The target is coenzyme PQQ synthesis protein D (PqqD) from Actinomycetes.

Target sequence: MERIEVDLHDRGNAAVLRLPPRRFPGVLIQGDSLSVLREDVELVRAALRAGDLVTAREWADHLGAELDALLGHYVAVLDRDGITLPFVRPPPPPGPTAGPAPDWAGDGG

Starting nanobody binder, numbered sequentially along its chain: QLQLVESGGGLVQAGGSMRLSCAASRNILHYRVGWHRQAPGKQRELVAKIGLFSTFYADSVKGRFTISRDNTKNTVYLQMNSLKVEDTAVYYCAAIDRAGYTLYWGQGTQVTVSS

A model of the two together, with the target as the first chain:
């Protein structure tokens, strides 16, 4: 077992931290959450194998929403801490201005 | 089997706030969990749901309701602000397992918004 100091930027459910010698922070995903994400991918794959495009789209939209929330959290933390993003900034979420970003809450279930 | 128990409903004046709780009998990480409601004479509708990192809200409640989760208590909450008479309904906590289509419902809690 190795113990190291890290730069901790956020402690939440998806902690944001930088492991030396990495240049940019990463997101810590708990193993049980990772297992659930994989299960969601398998639901998409199973639906596609069955030709059930409605179900496949539902699970794909759900996965997209999970990743968008996680990436949005990462961006917000780096902006708060004044760290340059290691990638091209994704489109902003919809706001009071005329933005192109889609309405996040569109999944009917 | 998963058991869900709602609490926190009651009578509230329009413009008021209320928080509903849904206590689960076990860890809910592997379930899709959400709140539904059924007004008199209407079909049950999805209100909000919560994933690992994301949330979803019906258009009719967006900006007024907030879903949240406390994993240490296996509890999902629905914070309802700026309540309207149209929000009057029985509110149900629901969970569906990821492996299949087994849908678990709570018994429901009545929310009545008076003008």
């Amino acid at each position: 077992m190795e113990r190291i100091e890290v730069d901790l930027h956020d402690r939440g459910n998806a902690a944001v931290l930088r492991l030396p010698p990495r240049r940019f922070p990463g997101v810590l995903i708990q193993g049980d959450s990772l297992s659930v994400l994989r299960e969601d991918v398998e639901l998409v794959r199973a639906a596609l194998r069955a030709g059930d495009l409605v179900t496949a789209r539902e699970w794909a939209d759900h996965l997209g929403a999970e990743l968008d929330a996680l990436l949005g959290h990462y961006v917000a933390v780096l902006d708060r801490d004044g760290i340059t993003l290691p990638f091209v900034r994704p489109p902003p979420p919809p706001g009071p201005t005329a933005g192109p970003a889609p309405d996040w809450a569109g999944d009917g279930g | 089997q998963l058991q869900l128990v709602e609490s926190g409903g009651g009578l509230v004046q329009a413009g008021g706030s209320m928080r509903l709780s849904c206590a689960a009998s076990r860890n809910i990480l592997h379930y899709r969990v959400g709140w539904h409601r059924q007004a008199p004479g209407k079909q049950r509708e999805l209100v909000a749901k919560i994933g690992l990192f994301s949330t979803f809200y019906a258009d009719s409640v967006k900006g007024r309701f907030t879903i949240s989760r406390d994993n240490t208590k296996n509890t999902v909450y629905l914070q309802m602000n700026s309540l309207k008479v149209e929000d009057t309904a029985v509110y149900y906590c629901a969970a569906i397992d990821r492996a299949g289509y087994t849908l678990y419902w709570g018994q429901g809690t009545q929310v009545t918004v008076s003008s």

All structures and binding effects described here are computed predictions, not experimental measurements.

In the first step, p.Phe53Asn/p.Tyr57Phe is a large predicted loss for binding against the starting design, which remains the template for further changes. Binder Phe53, in CDR2, rests against target Ala14, Leu37 and Leu70, while binder Tyr57 has no consistent partner. The variant cannot be placed reliably on the target. Putting polar asparagine into that hydrophobic patch is the likelier cause, though the changes are not tested separately.

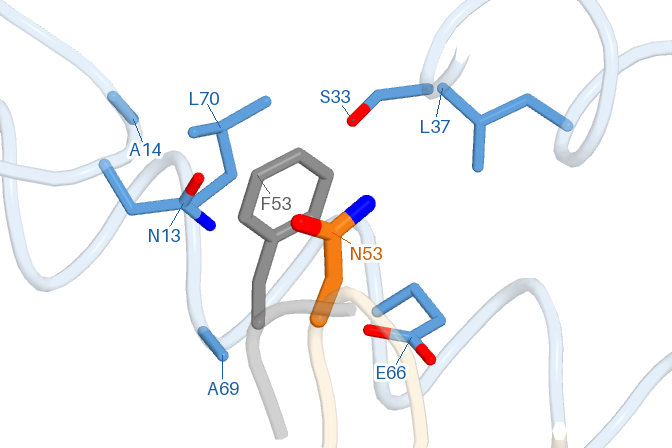
The change p.Phe53Asn, overlaid on the template's pose, with the old side chain gray, the new one orange and target residues, including Ala14, Leu37 and Leu70, blue. Throughout, dashed lines are the polar contacts of just the one model drawn; only those that persist from model to model count as bonds in the text.

The short version for p.Gly51Tyr/p.Phe53Ile: much worse predicted binding, with no dependable binding geometry. Isoleucine keeps binder position 53 hydrophobic but lacks the ring, and tyrosine adds bulk where binder Gly51 only grazes target Glu66. Either could spoil the fit of CDR2.

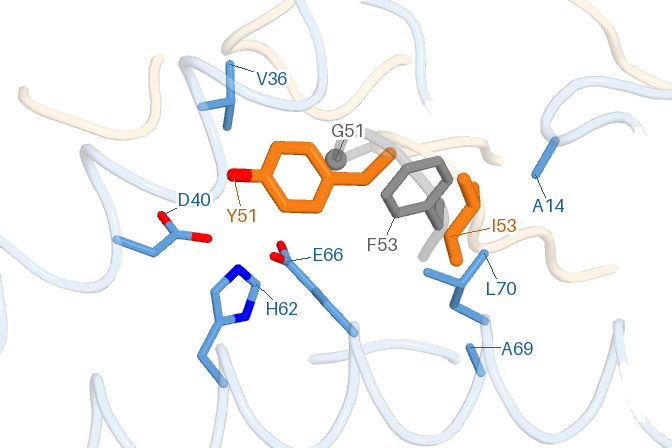
The changes p.Gly51Tyr/p.Phe53Ile with target Ala14, His62, Glu66 and Leu70.

The binder is changed by p.Phe56Tyr/p.Tyr101Leu. What follows for predicted binding is no net effect. In CDR2, Tyr56 reaches target Pro102, where phenylalanine had no regular contact; in CDR3, Leu101 gives up a faint touch on target Thr55. These differences may be minor or may cancel, and neither change is kept.

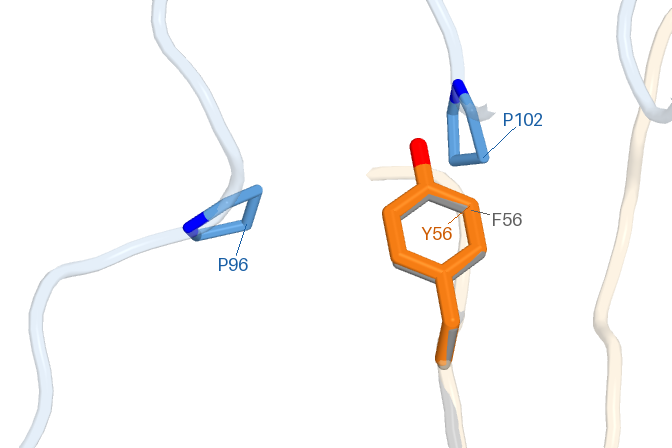
The change p.Phe56Tyr with target Pro96 and Pro102, the template overlaid on the new pose.

The p.Leu29Val/p.Ala99Arg variant is expected to bind the target far more tightly than the template. In CDR1, Val29 lies against target Asp32, as leucine did. In CDR3, Arg99 forms a salt bridge with target Glu39, where alanine had no lasting contact. Elsewhere, binder Asn27 gains a hydrogen bond to target Asp32, and binder Lys49 a salt bridge to target Asp103. Arginine's reach and charge offer a natural explanation, but this step cannot divide the credit. The variant becomes the template.

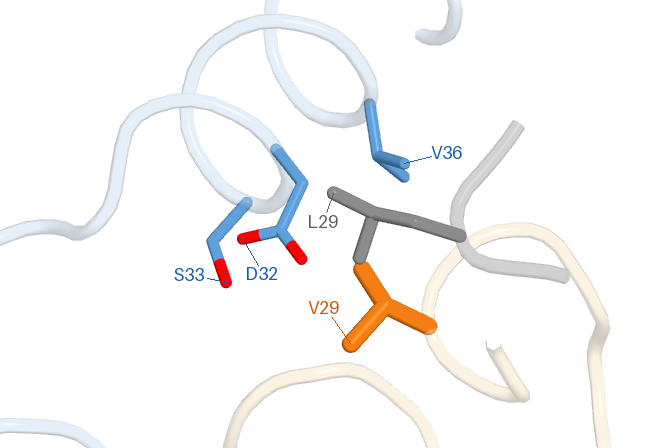
The change p.Leu29Val with target Asp32, Ser33 and Val36.

The modelled interface after p.Ala94Met is plausibly less stable. Both side chains, at the base of CDR3, meet target Trp104. With methionine, however, binder His36 and Leu103 lose that tryptophan, and binder Lys49 loses its salt bridge. The longer side chain seems to crowd the space that receives the ring, and alanine stays.

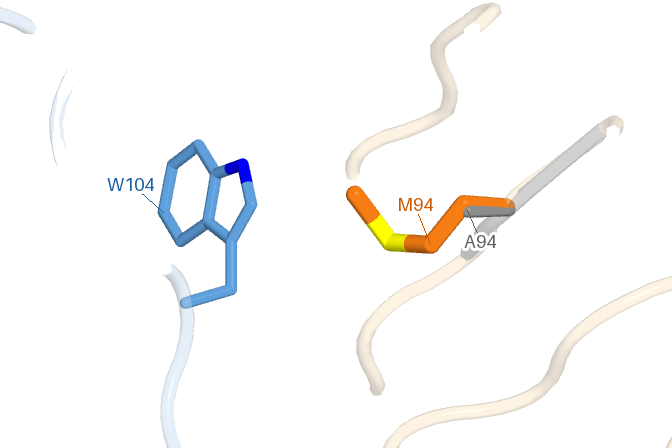
The change p.Ala94Met with target Trp104, the template overlaid on the new pose.

The change p.Arg32Phe is a predicted gain for binding. In CDR1, Arg32 leans on target Trp59 and hydrogen-bonds to the backbone of target Pro102. Phenylalanine nestles among target Trp59, His62, Pro102 and Trp104. A flat, nonpolar side chain appears to suit this cluster of rings well enough to outweigh losing both that hydrogen bond and binder Lys49's salt bridge. Phe32 joins the template.

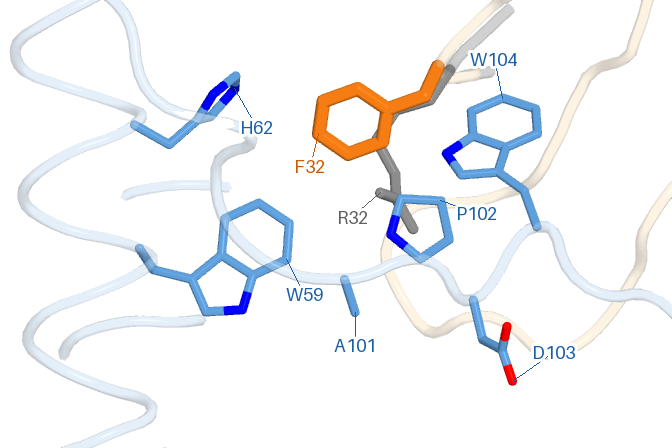
The change p.Arg32Phe with target Trp59, His62, Pro102 and Trp104.

The short version for p.Phe32Tyr/p.Arg99Leu: binding is predicted to be far worse. Binder Tyr32 gains a hydrogen bond to target His62 but leaves target Trp59. Binder Leu99 keeps arginine's contact with target Leu43 but cannot pair with target Glu39. Either loss may contribute, and the template is unchanged.

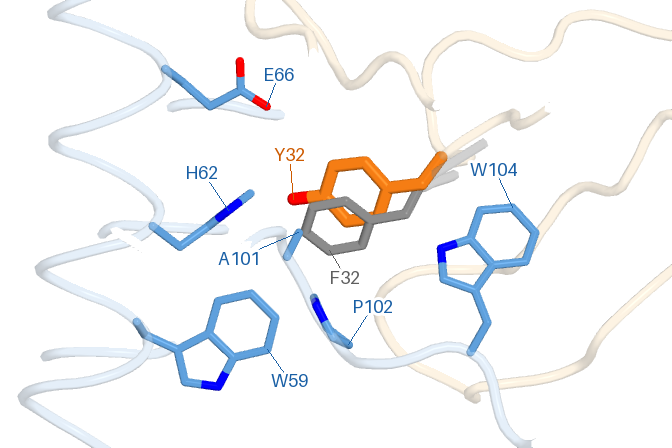
The change p.Phe32Tyr with target Trp59, His62, Pro102 and Trp104.

The binder is changed by p.Phe32Asn, and what follows is a severe impairment of predicted binding. Asparagine merely brushes target His62, Ala101 and Trp104, and binder Ile96 slips off target Pro102. A small polar group probably cannot fill the space among the rings that phenylalanine occupies.

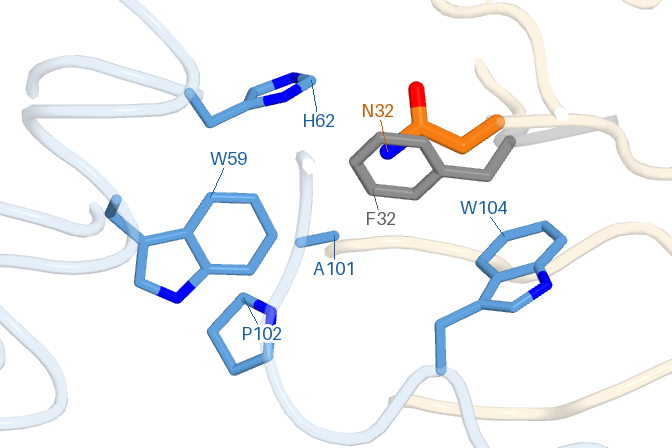
The change p.Phe32Asn with target Trp59, His62, Ala101 and Trp104.

The p.Gly51Met/p.Arg98Trp variant is expected to bind much less tightly than the template. Binder Met51 reaches target His62 and Glu66, where glycine offered almost nothing. In CDR3, Trp98 trades arginine's salt bridge to target Asp40 and contact with target Val36 for a place beside target Glu58, Trp59 and His62. The binder shifts, perhaps because the charge pair held it in register, though bulk at either position could also move it.

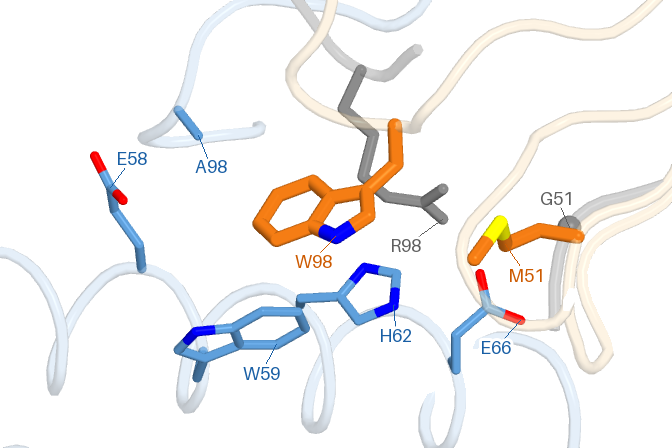
The changes p.Gly51Met/p.Arg98Trp with target Glu58, Trp59, His62 and Glu66, the template overlaid on the new pose.

After p.Phe53Glu, the modelled interface is plausibly far less stable. No convincing arrangement of the complex emerges. Glutamate would bring a charge to the ring's place beside target Ala14 and Leu70, close to the target's acidic Glu66, so the cost of burial and like-charge repulsion are both reasonable explanations.

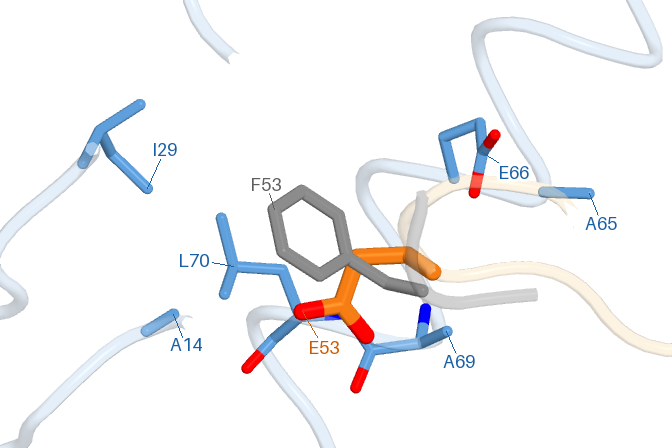
The change p.Phe53Glu, overlaid on the template's pose, with target Ala14, Glu66 and Leu70.

The pair p.Phe56Asp/p.Arg99Leu is a predicted loss for binding. In this template, binder Phe56 covers target Thr97 and Ala98, whereas aspartate only skims target Pro96. Binder Leu99 forfeits the salt bridge to target Glu39 and hardly reaches target Leu43. Since the earlier pairing of Leu99 with Tyr32 fares worse still, that tyrosine may carry a cost of its own.

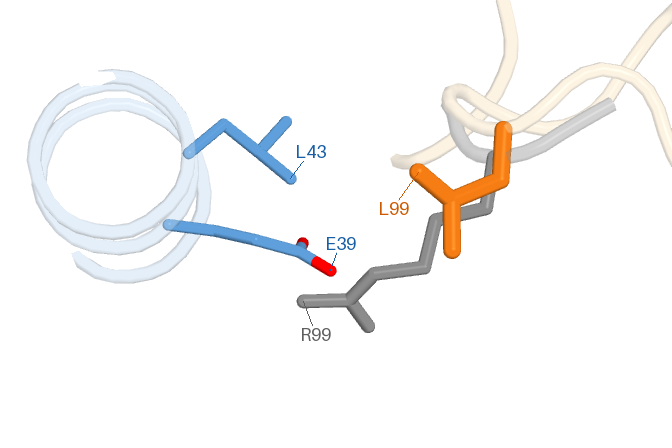
The change p.Arg99Leu with target Glu39 and Leu43.

The short version for p.Leu52Tyr/p.Ala94Ile: much weaker binding is expected. In the template, Leu52 of CDR2 fits against target Ser33, Val36 and Leu37 along a helix, and binder Ala94 meets target Trp104. The variant finds no reliable placement. Both changes add bulk at existing contacts, so crowding at either is possible.

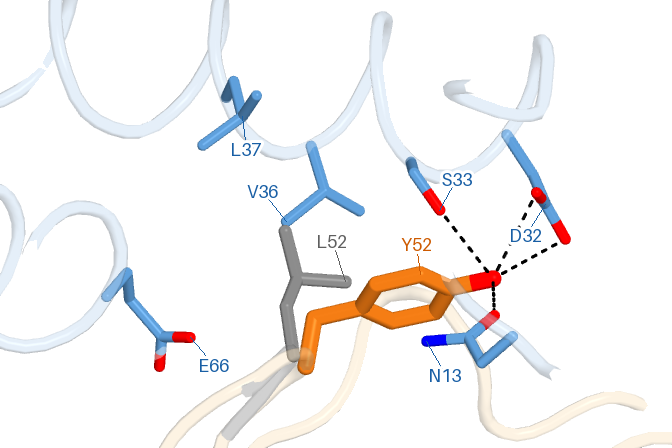
The change p.Leu52Tyr with target Ser33, Val36 and Leu37.

The binder is changed by p.Gly51Leu/p.Ser54Tyr. What follows for computed binding is impairment. Binder Leu51 fills in against target His62 and Glu66. Binder Tyr54 retains the contact with target Ala65 and the backbone hydrogen bond to Glu66, but loses serine's side-chain bond to that glutamate. The added nonpolar contact may not repay this loss, or may itself strain the loop.

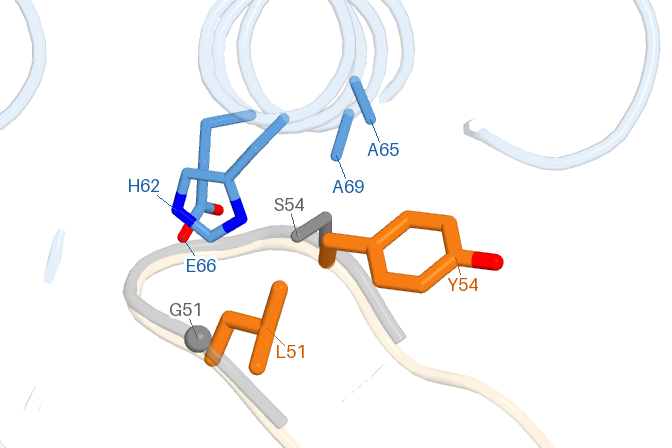
The changes p.Gly51Leu/p.Ser54Tyr with target His62, Ala65 and Glu66.

The p.Arg98Trp variant should, by prediction, bind far less tightly than the template. Tryptophan settles against target Trp59 and His62, the salt bridge to target Asp40 disappears, and the binder shifts again, its Phe32 losing target Trp59. This change is thus sufficient for a large setback without Met51. A ring suits binder position 32, but position 98 seems to need arginine's charge despite sharing an aromatic neighbour.

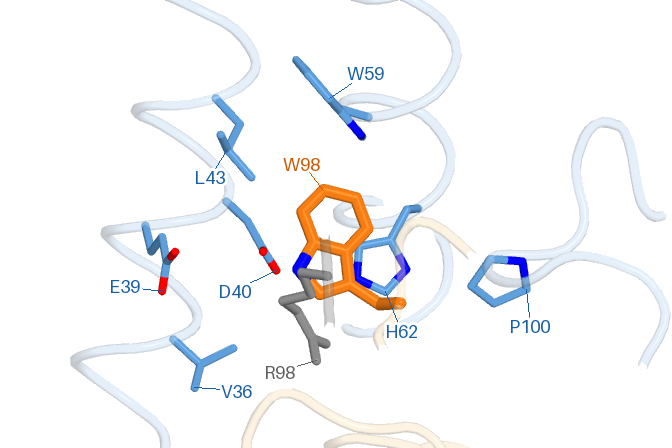
The change p.Arg98Trp with target Val36, Asp40, Trp59 and His62.

The computed interface after p.Arg99Asn is plausibly less stable. Short, neutral asparagine loses the salt bridge to target Glu39 and most of the contact with target Leu43. Made alone, this change supports the reading that binder Arg99 contributes through its charge, its length or both.

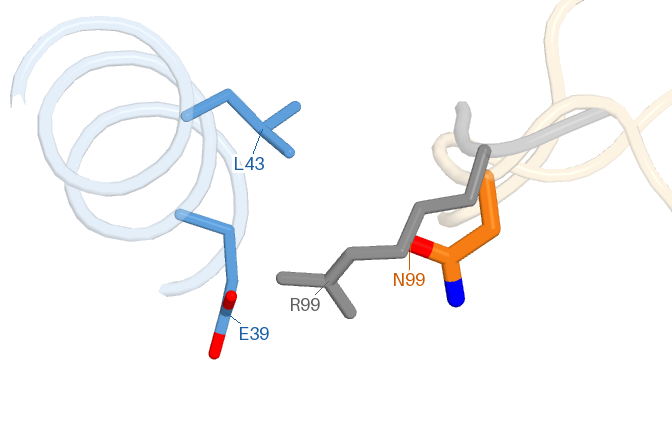
The change p.Arg99Asn with target Glu39 and Leu43.

The pair p.Gly34Trp/p.Phe53Trp is a heavy loss for predicted binding. In CDR1, Trp34 presses on target Pro102 and Trp104, where glycine scarcely met the latter, and binder Phe32 loses its hold on Trp104. Binder Trp53 keeps target Leu70 but exchanges target Ala14 for Ile29 and Glu66. The larger rings may displace better-fitting contacts, though neither is tested alone.

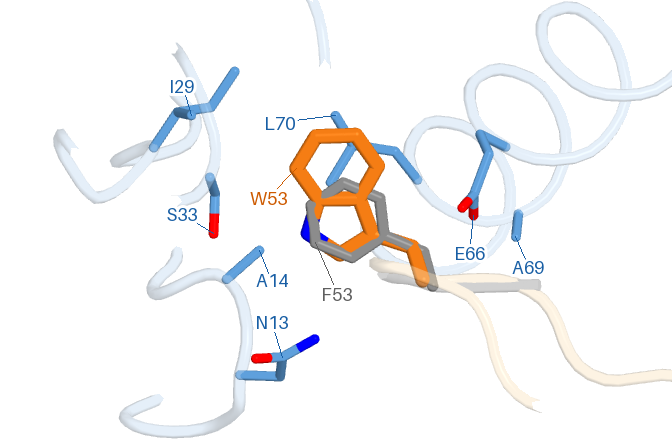
The change p.Phe53Trp with target Ala14, Ile29, Glu66 and Leu70.

The short version for p.Lys49Ile: far worse binding is predicted. In CDR2, Lys49 lies along target Trp104 and hydrogen-bonds to the backbone of target Ala98. Isoleucine keeps Trp104 and adds target Pro100 but cannot make that bond, and binder Phe32 loses Trp104. Lysine may help position this target loop for neighbouring binder residues.

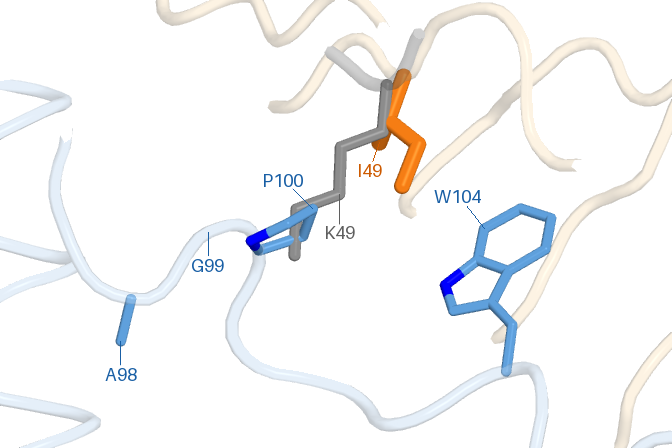
The change p.Lys49Ile with target Ala98, Pro100 and Trp104.

The binder is changed by p.Phe53Val/p.Phe56Ser, and predicted binding is impaired. Binder Val53 preserves the backbone hydrogen bond to target Glu66 and the contact with target Leu70, but meets target Ala69 instead of Ala14. Binder Ser56 lets go of target Thr97 and Ala98. Reduced nonpolar coverage at either site could explain the result.

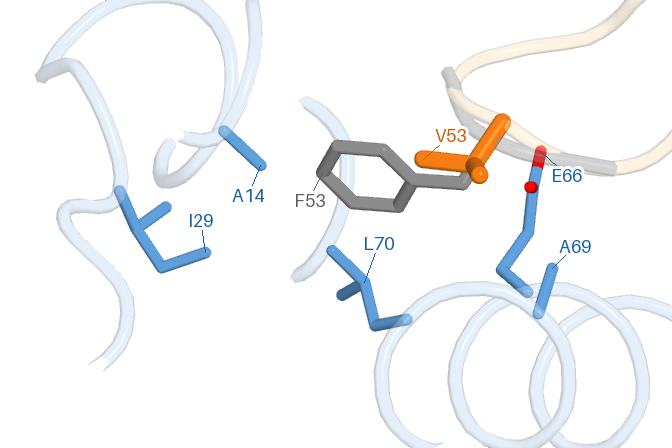
The change p.Phe53Val with target Ala14, Glu66, Ala69 and Leu70.

The best design overall carries p.Leu29Val/p.Arg32Phe/p.Ala99Arg. It is predicted to bind far better than the starting nanobody, with moderate confidence in the modelled interface.

Final sequence: QLQLVESGGGLVQAGGSMRLSCAASRNIVHYFVGWHRQAPGKQRELVAKIGLFSTFYADSVKGRFTISRDNTKNTVYLQMNSLKVEDTAVYYCAAIDRRGYTLYWGQGTQVTVSS

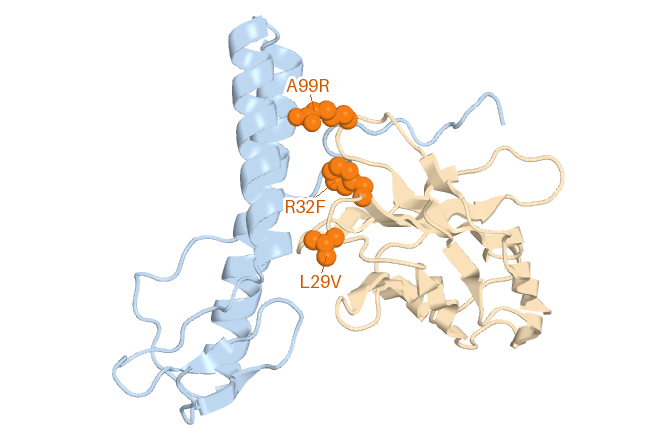
The whole final complex, with the target pale blue, the binder pale orange and the side chains from p.Leu29Val/p.Arg32Phe/p.Ala99Arg as orange spheres.

Against this target, the predictions favor arginines at binder positions 98 and 99, paired with Asp40 and Glu39 on a target helix, and phenylalanine at binder position 32, among target Trp59, His62, Pro102 and Trp104. In CDR2 they favor Phe53 against target Ala14 and Leu70, and Lys49 as a long hydrogen-bond donor to the target's loop. On weaker evidence, from paired changes only, they support keeping the binder's aliphatic Leu52, a ring at 56, and the small hydroxyl of Ser54 for target Glu66.

The predictions disfavor removing either CDR3 arginine, or putting polar side chains in place of the binder's rings at 32 and 53. They also disfavor enlarging binder Ala94, and possibly Gly34 and Gly51: a bigger side chain can make contacts of its own while costing its neighbours theirs, especially around target Trp104.